# Minibinder mutations against Parvularcula 6-carboxy-5,6,7,8-tetrahydropterin synthase

The site on 6-carboxy-5,6,7,8-tetrahydropterin synthase from Parvularcula posed a problem of mixed chemistry. Histidine and tyrosine rings, which can both pack and hydrogen-bond, lay among small residues, exposed backbone and charges of both signs. A binder had to cover this surface without leaving polar groups stranded. All structures and binding effects described here were computed by a model, not measured.

Target sequence: MFEQRYRFHFEAAHQLGANVQDKEHPYAHVHGHSFEVYLILRGEELGPKGWLTDFSRVRQTADDIHALLDHRYLNDIEGLELPTLERLALFIFEKAKPALEKLAAVEVNRPSLGEQVRYEA

Starting binder, 63 residues: SRRERLRRVAEQIEKKGLEGGIVFLIVMLDEAEERGDERLAEEIRRELARLMERKRREEAAAQ

Backbone model:
């Protein structure tokens, strides 16, 4: 059994929990973080080139997800209206899986807060 | 520096519109507040207020 891990990061803003709307300060309850993501692939069979999956494909998939999430207000993204780490991990898995058939897990961290969530398929 | 910060705001606005610049400043504000850099935090709040006002005006003009 082989495991590949690919790490990328992005920065985004989000709001969790109840808030009082203030049109003069619409982002008063919004927080911004750096997020660290691991794409985790597993399998037993190597391809003809001797790898589990070409890391260039993994990198391209990560870049596509980065473009969706980086410097966004996550709550405005369809499917992330309540952007907990758990829902973010699942969202990233579902976006990445079609391009990465051996994707087995996604881990999302907020390193500044020491918080981690792992979604295992 | 302030010059480098504003350059990066402009880059995010180019990529993601005013939302991108606003999110960039929110991330930097949280970082400044966490380390207790009150002078920097106040600078960023003023910059953020300007972008939010600009966003409100552009949204109103699009109606």
């Amino acid at each position: 059994m082989f495991e590949q891990r690919y790490r990328f990061h992005f920065e985004a803003a989000h709001q969790l929990g109840a808030n009082v709307q203030d049109k003069e300060h619409p982002y008063a309850h919004v927080h911004g973080h750096s997020f660290e993501v691991y794409l985790i692939l597993r399998g037993e069979e190597l391809g003809p080139k001797g790898w589990l999956t070409d890391f260039s494909r993994v990198r391209q998939t990560a870049d596509d997800i980065h473009a969706l999430l980086d410097h966004r207000y996550l709550n405005d993204i369809e499917g992330l209206e309540l952007p907990t780490l758990e829902r973010l991990a699942l969202f990233i898995f579902e976006k990445a899986k079609p391009a990465l058939e051996k994707l087995a897990a996604v881990e999302v961290n907020r390193p500044s807060l020491g918080e981690q969530v792992r979604y295992e398929a | 520096s302030r010059r480098e910060r504003l350059r990066r705001v402009a880059e995010q606005i180019e990529k993601k519109g005013l939302e991108g610049g606003i999110v960039f400043l929110i991330v930097m504000l949280d970082e400044a507040e966490e380390r207790g850099d009150e002078r920097l935090a106040e600078e960023i709040r003023r910059e953020l207020a300007r972008l939010m006002e600009r966003k409100r005006r552009e949204e109103a003009a699009a109606q």

The binder's second helix made most of the initial contacts, with the target's strand residues E11–A13 and V30–G32 and its H71–Y73 loop. The first helix reached target A67, D70 and H71, while M52 on the third rested against target P26 and Y27. Each step mutated the working design, the best binder up to that point, and was compared with it.

Step 1. K16Y/D30L was computed to be unfavorable. Binder K16, on the first helix, had hydrogen-bonded to the backbone of target A67 and D70, and binder D30, on the second, to target H31 and the G32 backbone. Tyrosine lacks lysine's flexible, charged tip, and a leucine side chain cannot hydrogen-bond. The variant could not be placed reliably on the target, and neither mutation could be blamed individually.

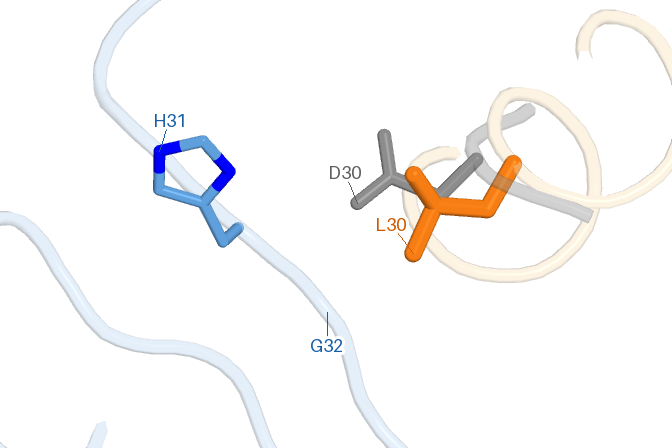
D30L near target H31 and G32, with the old side chain in gray, the new one in orange and target residues in blue. In every panel, a dashed line is a polar contact in that particular model; the text follows the consensus of the predictions, so the two can differ.

Step 2. The predicted effect of Q12E/K16H was negative. Both positions lay on the first helix, where Q12 had rested against target H71 and K16 had bonded to the backbone of target A67 and D70. The pair added an acid and removed a positive charge near the acidic D70, a plausible mismatch. The binding geometry was too uncertain to check this.

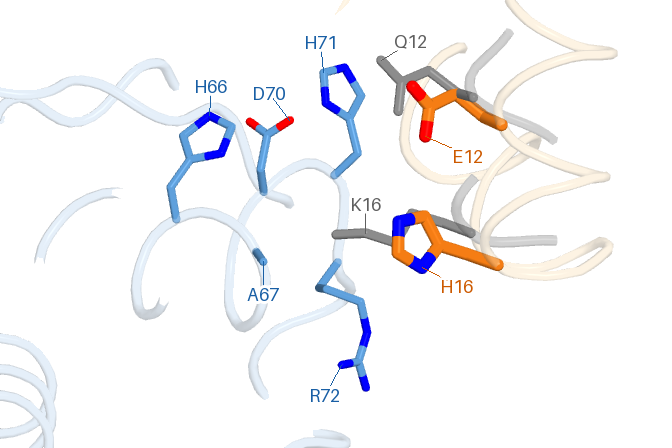
Q12E/K16H with target H66, A67, D70, H71 and R72.

Step 3. K55E was predicted to be beneficial. Neither the lysine nor the glutamate at this third-helix position kept a consistent contact with the target, so the contacts did not explain the gain. Reversing the charge may have altered longer-range electrostatics or interactions within the binder. The working design now carried K55E.

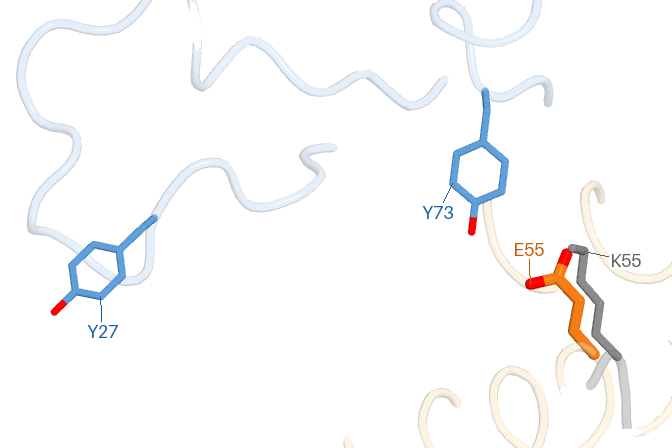
K55E with target Y27 and Y73.

Step 4. With E19D, the design was expected to be a much weaker binder. Binder E19, on the second helix, had formed a salt bridge with target R72, hydrogen-bonded to the target Y73 backbone and packed against both residues. The aspartate variant had no dependable placement. Since aspartate keeps the charge but is a methylene shorter, reach probably mattered here.

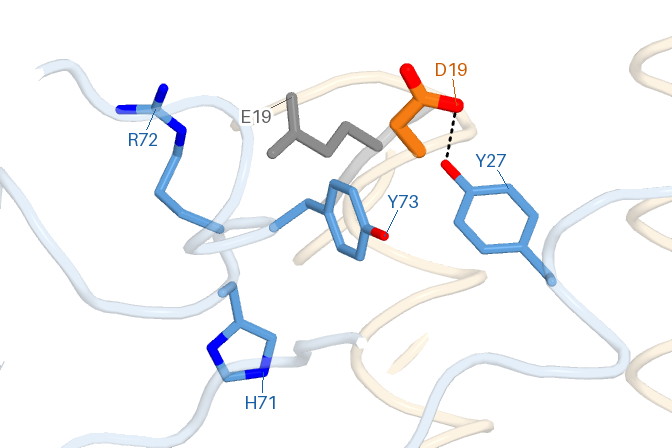
E19D with target Y27, H71, R72 and Y73.

Step 5. D30L/E55A was computed to be strongly unfavorable. Binder D30 had lain against target H31 and hydrogen-bonded to the G32 backbone, whereas binder E55 had no lasting contact. The model did not settle on a bound arrangement for the variant. Leucine may have suited the polar backbone poorly, but the glutamate gained in step 3 was removed too, so the causes could not be separated.

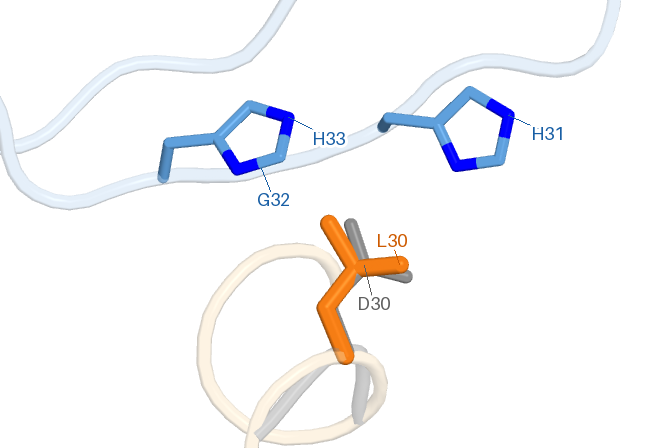
D30L, with the variant laid onto the earlier design's pose, beside target H31, G32 and H33.

Step 6. K16G/E19Q was predicted to be deleterious. Glycine removed the side chain that had bonded to the backbone of target A67 and D70, and it also tends to destabilize helices. Glutamine kept the length of binder E19 but not the charge needed for a salt bridge with target R72. Either change could have accounted for the loss, and the variant's position on the target remained uncertain.

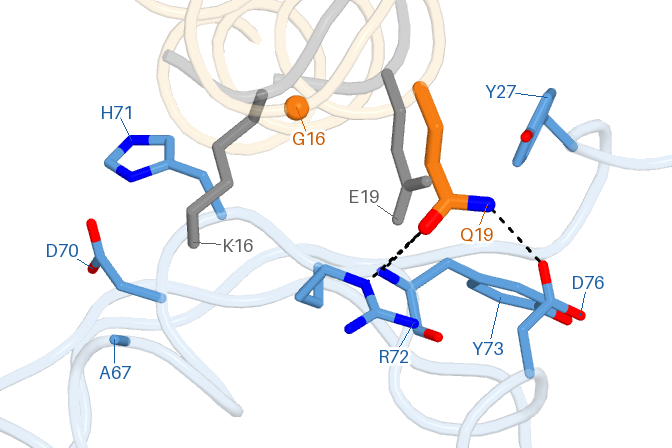
K16G/E19Q with target Y27, A67, D70, H71, R72, Y73 and D76.

Step 7. F24H had a positive predicted effect. The phenylalanine on the second helix had only packed against target H71. Histidine kept that contact and added a hydrogen bond to the same residue, and binder V27 gained contact with target H33. A flat ring with polar nitrogens seemed to complement H71 better than a plain hydrocarbon ring. F24H joined K55E in the working design.

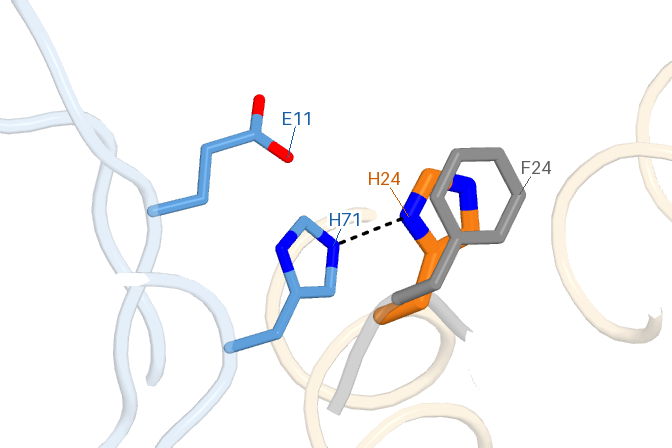
F24H with target E11 and H71.

Step 8. The I22R variant was expected to be a weaker binder. Binder I22, on the second helix, had leaned against target Y27. Arginine also packed there and added a hydrogen bond to it, so the contacts alone did not account for the result. The cost of immobilizing and partly desolvating a long, charged side chain may have outweighed the new bond.

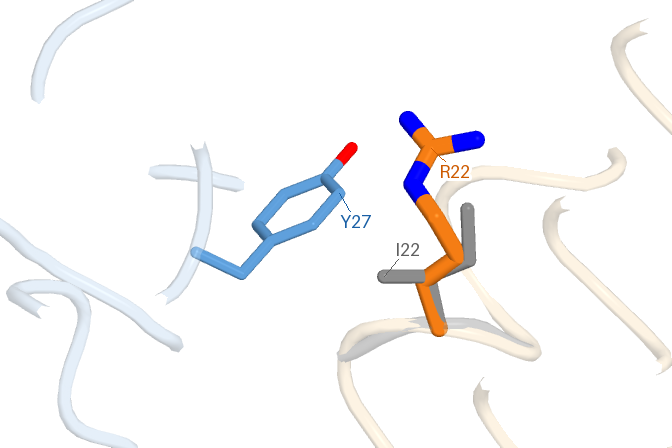
I22R beside target Y27.

Step 9. For Q12L/V27I, the predicted effect was negative. Binder L12 packed against target H71, as the glutamine had. On the second helix, I27 kept valine's contacts with target E11 and G32 but lost the one with H33. The larger side chain may have fitted less well against these strands, although V27I was not tested alone.

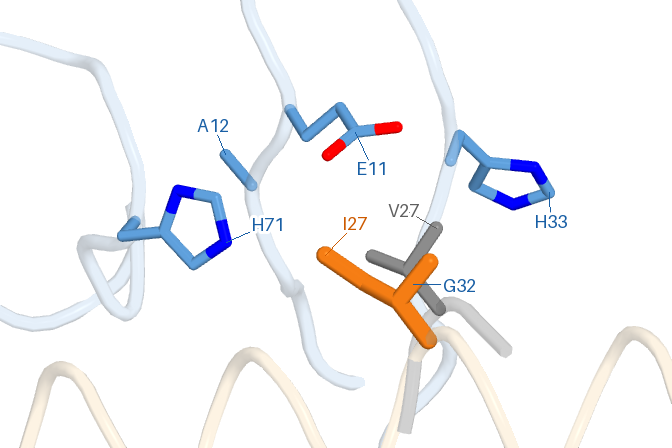
V27I with target E11, A12, G32, H33 and H71.

Step 10. Q12E/G20A was computed to be unfavorable. Binder E12 still rested on target H71 but brought a negative charge close to target D70. At position 20, on the second helix, glycine and alanine both only grazed H71. Repulsion from D70 was a plausible cause, consistent with step 2, though both steps included another mutation.

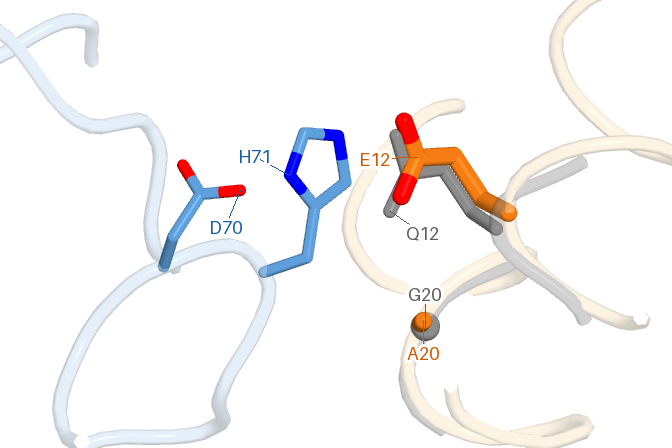
Q12E/G20A with target D70 and H71.

Step 11. D30K was predicted to be strongly deleterious. Binder D30 had packed against target H31 and hydrogen-bonded to it and to the G32 backbone. Lysine exchanged all of this for a hydrogen bond to target H33. Binder I26 also lost contact with H31, while binder E19 and V23 gained packing against target Y73. In this background, the long, positive side chain apparently disturbed the helix's fit around H31.

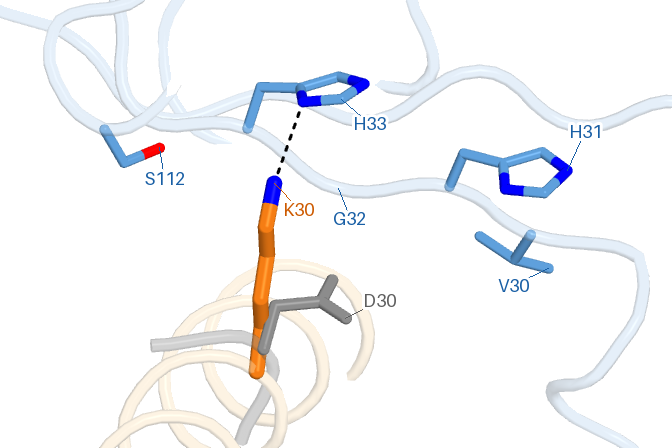
D30K with target V30, H31, G32, H33 and S112.

Step 12. E19S had a large negative predicted effect. Serine made no consistent target contact, giving up the glutamate's salt bridge and packing with target R72 and its hydrogen bond to the target Y73 backbone. It also removed an acid from the vicinity of target D76, but any relief from that repulsion was evidently too small to compensate.

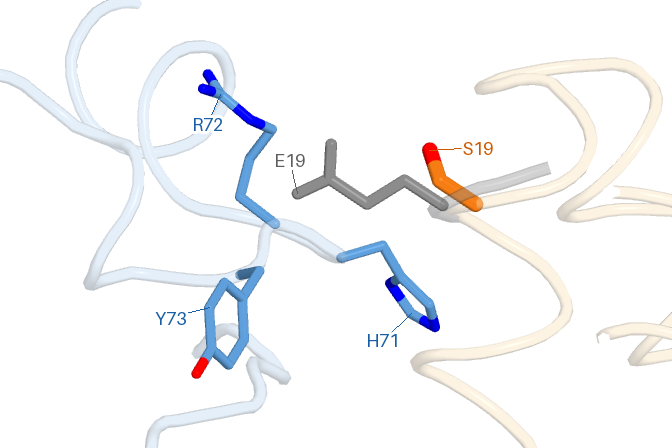
E19S with target H71, R72 and Y73.

Step 13. D30S was predicted to be neutral, and the working design kept its aspartate. Serine lost the contacts with target H31, but it preserved the hydrogen bond to the target G32 backbone and packed against that residue. This suggested that neither the negative charge nor the bond to H31 was essential, and that a small polar side chain could serve.

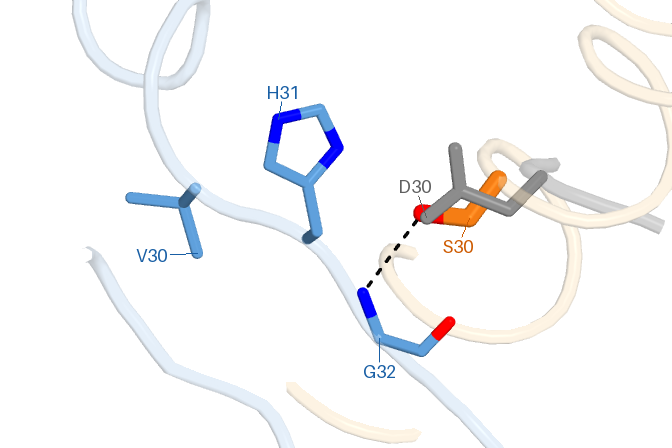
D30S with target V30, H31 and G32.

Step 14. E19L was computed to be unfavorable. In place of glutamate's bonds to target R72 and Y73, leucine only brushed target Y27, Y73 and D76. Binder V23 lost its contact with R72 as well. Nonpolar bulk thus seemed a poor substitute, and together with the aspartate, glutamine and serine variants, this pointed to a need for both length and negative charge.

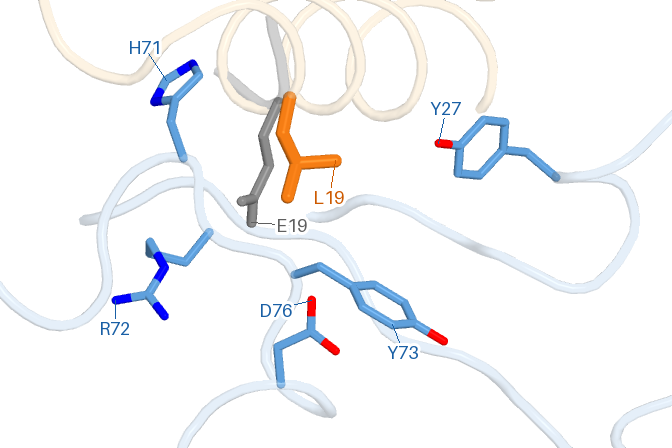
E19L with target Y27, H71, R72, Y73 and D76.

Step 15. Q12M made essentially no predicted difference and was not kept. Methionine lay against target H71 just as glutamine had. This first-helix position appeared to accept an uncharged side chain of similar length whether or not it was polar, and greater hydrophobicity alone brought no gain.

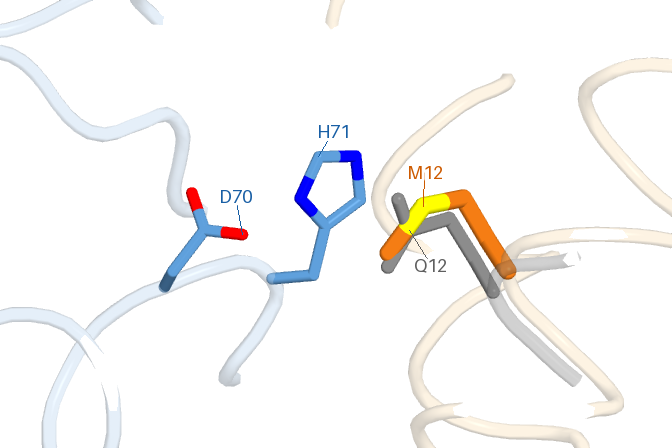
Q12M with target D70 and H71.

Step 16. H24K was expected to give a weaker binder. Lysine still packed against target H71 and formed a salt bridge with target E11, but it lost histidine's hydrogen bond to H71. Binder Q12 picked up a hydrogen bond to H71 instead. The new polar contacts apparently could not replace a rigid ring that both packed and bonded there, in keeping with step 7.

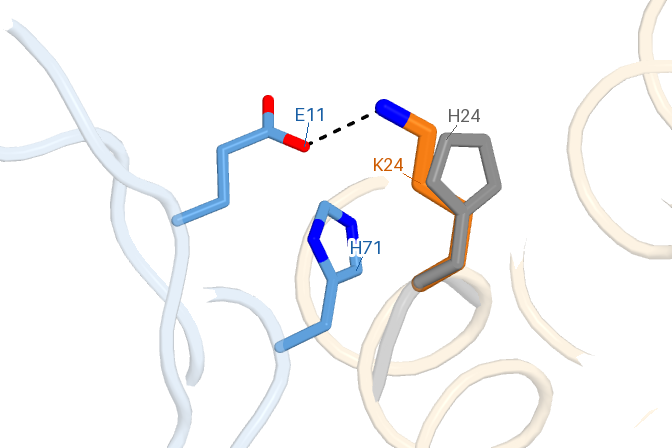
H24K with target E11 and H71.

Step 17. The predicted effect of E55F was neutral, so the glutamate stayed. In the working design, binder E55 by then hydrogen-bonded to target Y27, whereas phenylalanine found no regular partner. That bond therefore seemed to contribute little. The gain in step 3 may have owed more to removing lysine than to adding an acid.

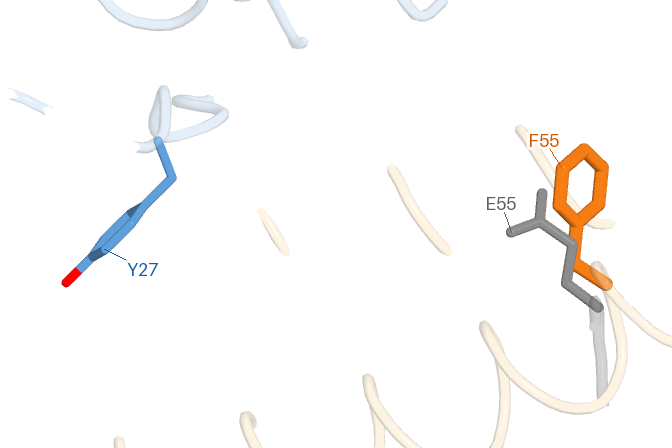
E55F beside target Y27.

Step 18. Q12L/I26A was computed to be favorable. Binder L12 kept glutamine's packing against target H71. On the second helix, I26 had packed against target Y27, V30 and H31, whereas alanine only skimmed V30 and G32. Binder K16 gained packing with H71, and binder E19 and I22 with target Y73. Meanwhile, K16 lost its bond to the target A67 backbone, and binder D30 lost its H31 packing and G32 bond. The smaller side chain may have let the binder settle toward the H71–Y73 loop, but neither mutation was tested alone. Both entered the working design.

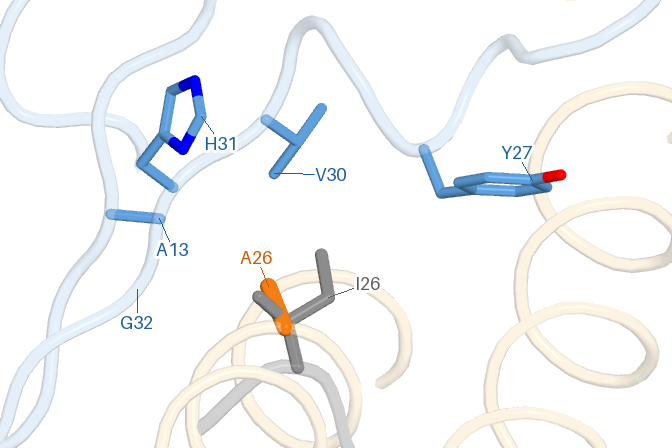
I26A with target A13, Y27, V30, H31 and G32.

Step 19. D30K/A49M was predicted to be neutral and was not adopted. Binder D30 now made only marginal contact with target G32 and H33, as did the lysine. On the third helix, A49 had just reached target P26, while methionine packed against P26 and Y27. Binder L29 also gained contact with Y27. Lysine may have been tolerated here, unlike in step 11, because position 30 had disengaged, or the added packing may have offset a penalty.

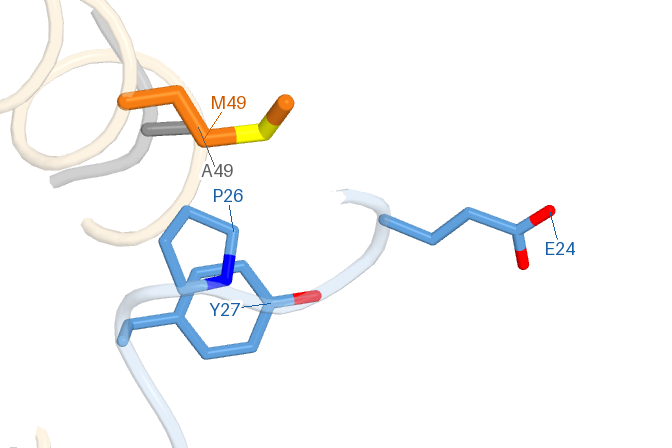
A49M with target E24, P26 and Y27.

The best design overall was the one from step 18, carrying Q12L/F24H/I26A/K55E. It was expected to be a much stronger binder than the starting design, and its interface was modelled with confidence.

Final binder: SRRERLRRVAELIEKKGLEGGIVHLAVMLDEAEERGDERLAEEIRRELARLMERERREEAAAQ

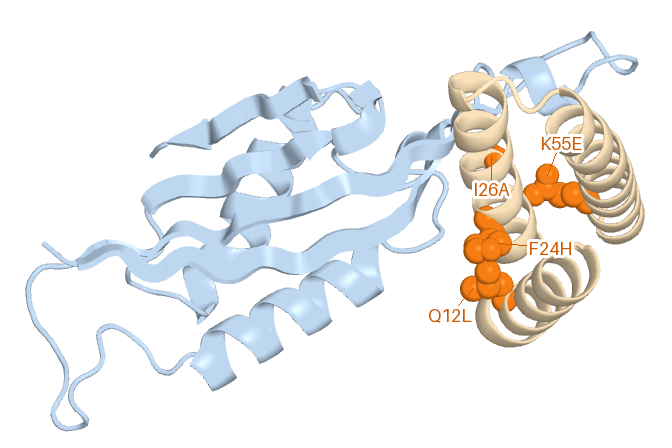
The whole final complex, with the target in pale blue, the binder in pale orange and the side chains that differ from the start as orange spheres.

The predictions favored a binder anchored on the target's H71–Y73 loop. The clearest preference was for glutamate at binder position 19, long enough to pair with target R72 and bond to the Y73 backbone. At position 24, histidine was preferred to phenylalanine or lysine as a partner for target H71. Binder K16 bonded to the target D70 backbone, and every variant replacing it fared worse, though always alongside a second mutation. Position 12 accommodated uncharged side chains against H71.

Nonpolar residues carried much of the remaining interface. Binder V23, never mutated, packed against target A12, A13 and the loop, while V27 covered target E11, G32 and H33, and I22 met Y73. On the third helix, R45 and L48 lay against target Y27, and M52 against P26 and V30. Alanine at position 26 was favored in combination with L12. Binder E55 finally hydrogen-bonded to target Y73, although phenylalanine had served about as well there earlier.

The predictions argued against shortening or neutralizing binder E19, against arginine at 22 or lysine at 24 or 55, and, less firmly, against an acid at 12 or isoleucine at 27. Where position 30 engaged target H31 and G32, they favored aspartate or serine over lysine and possibly leucine. An extra hydrogen bond or salt bridge was not in itself enough to improve predicted binding.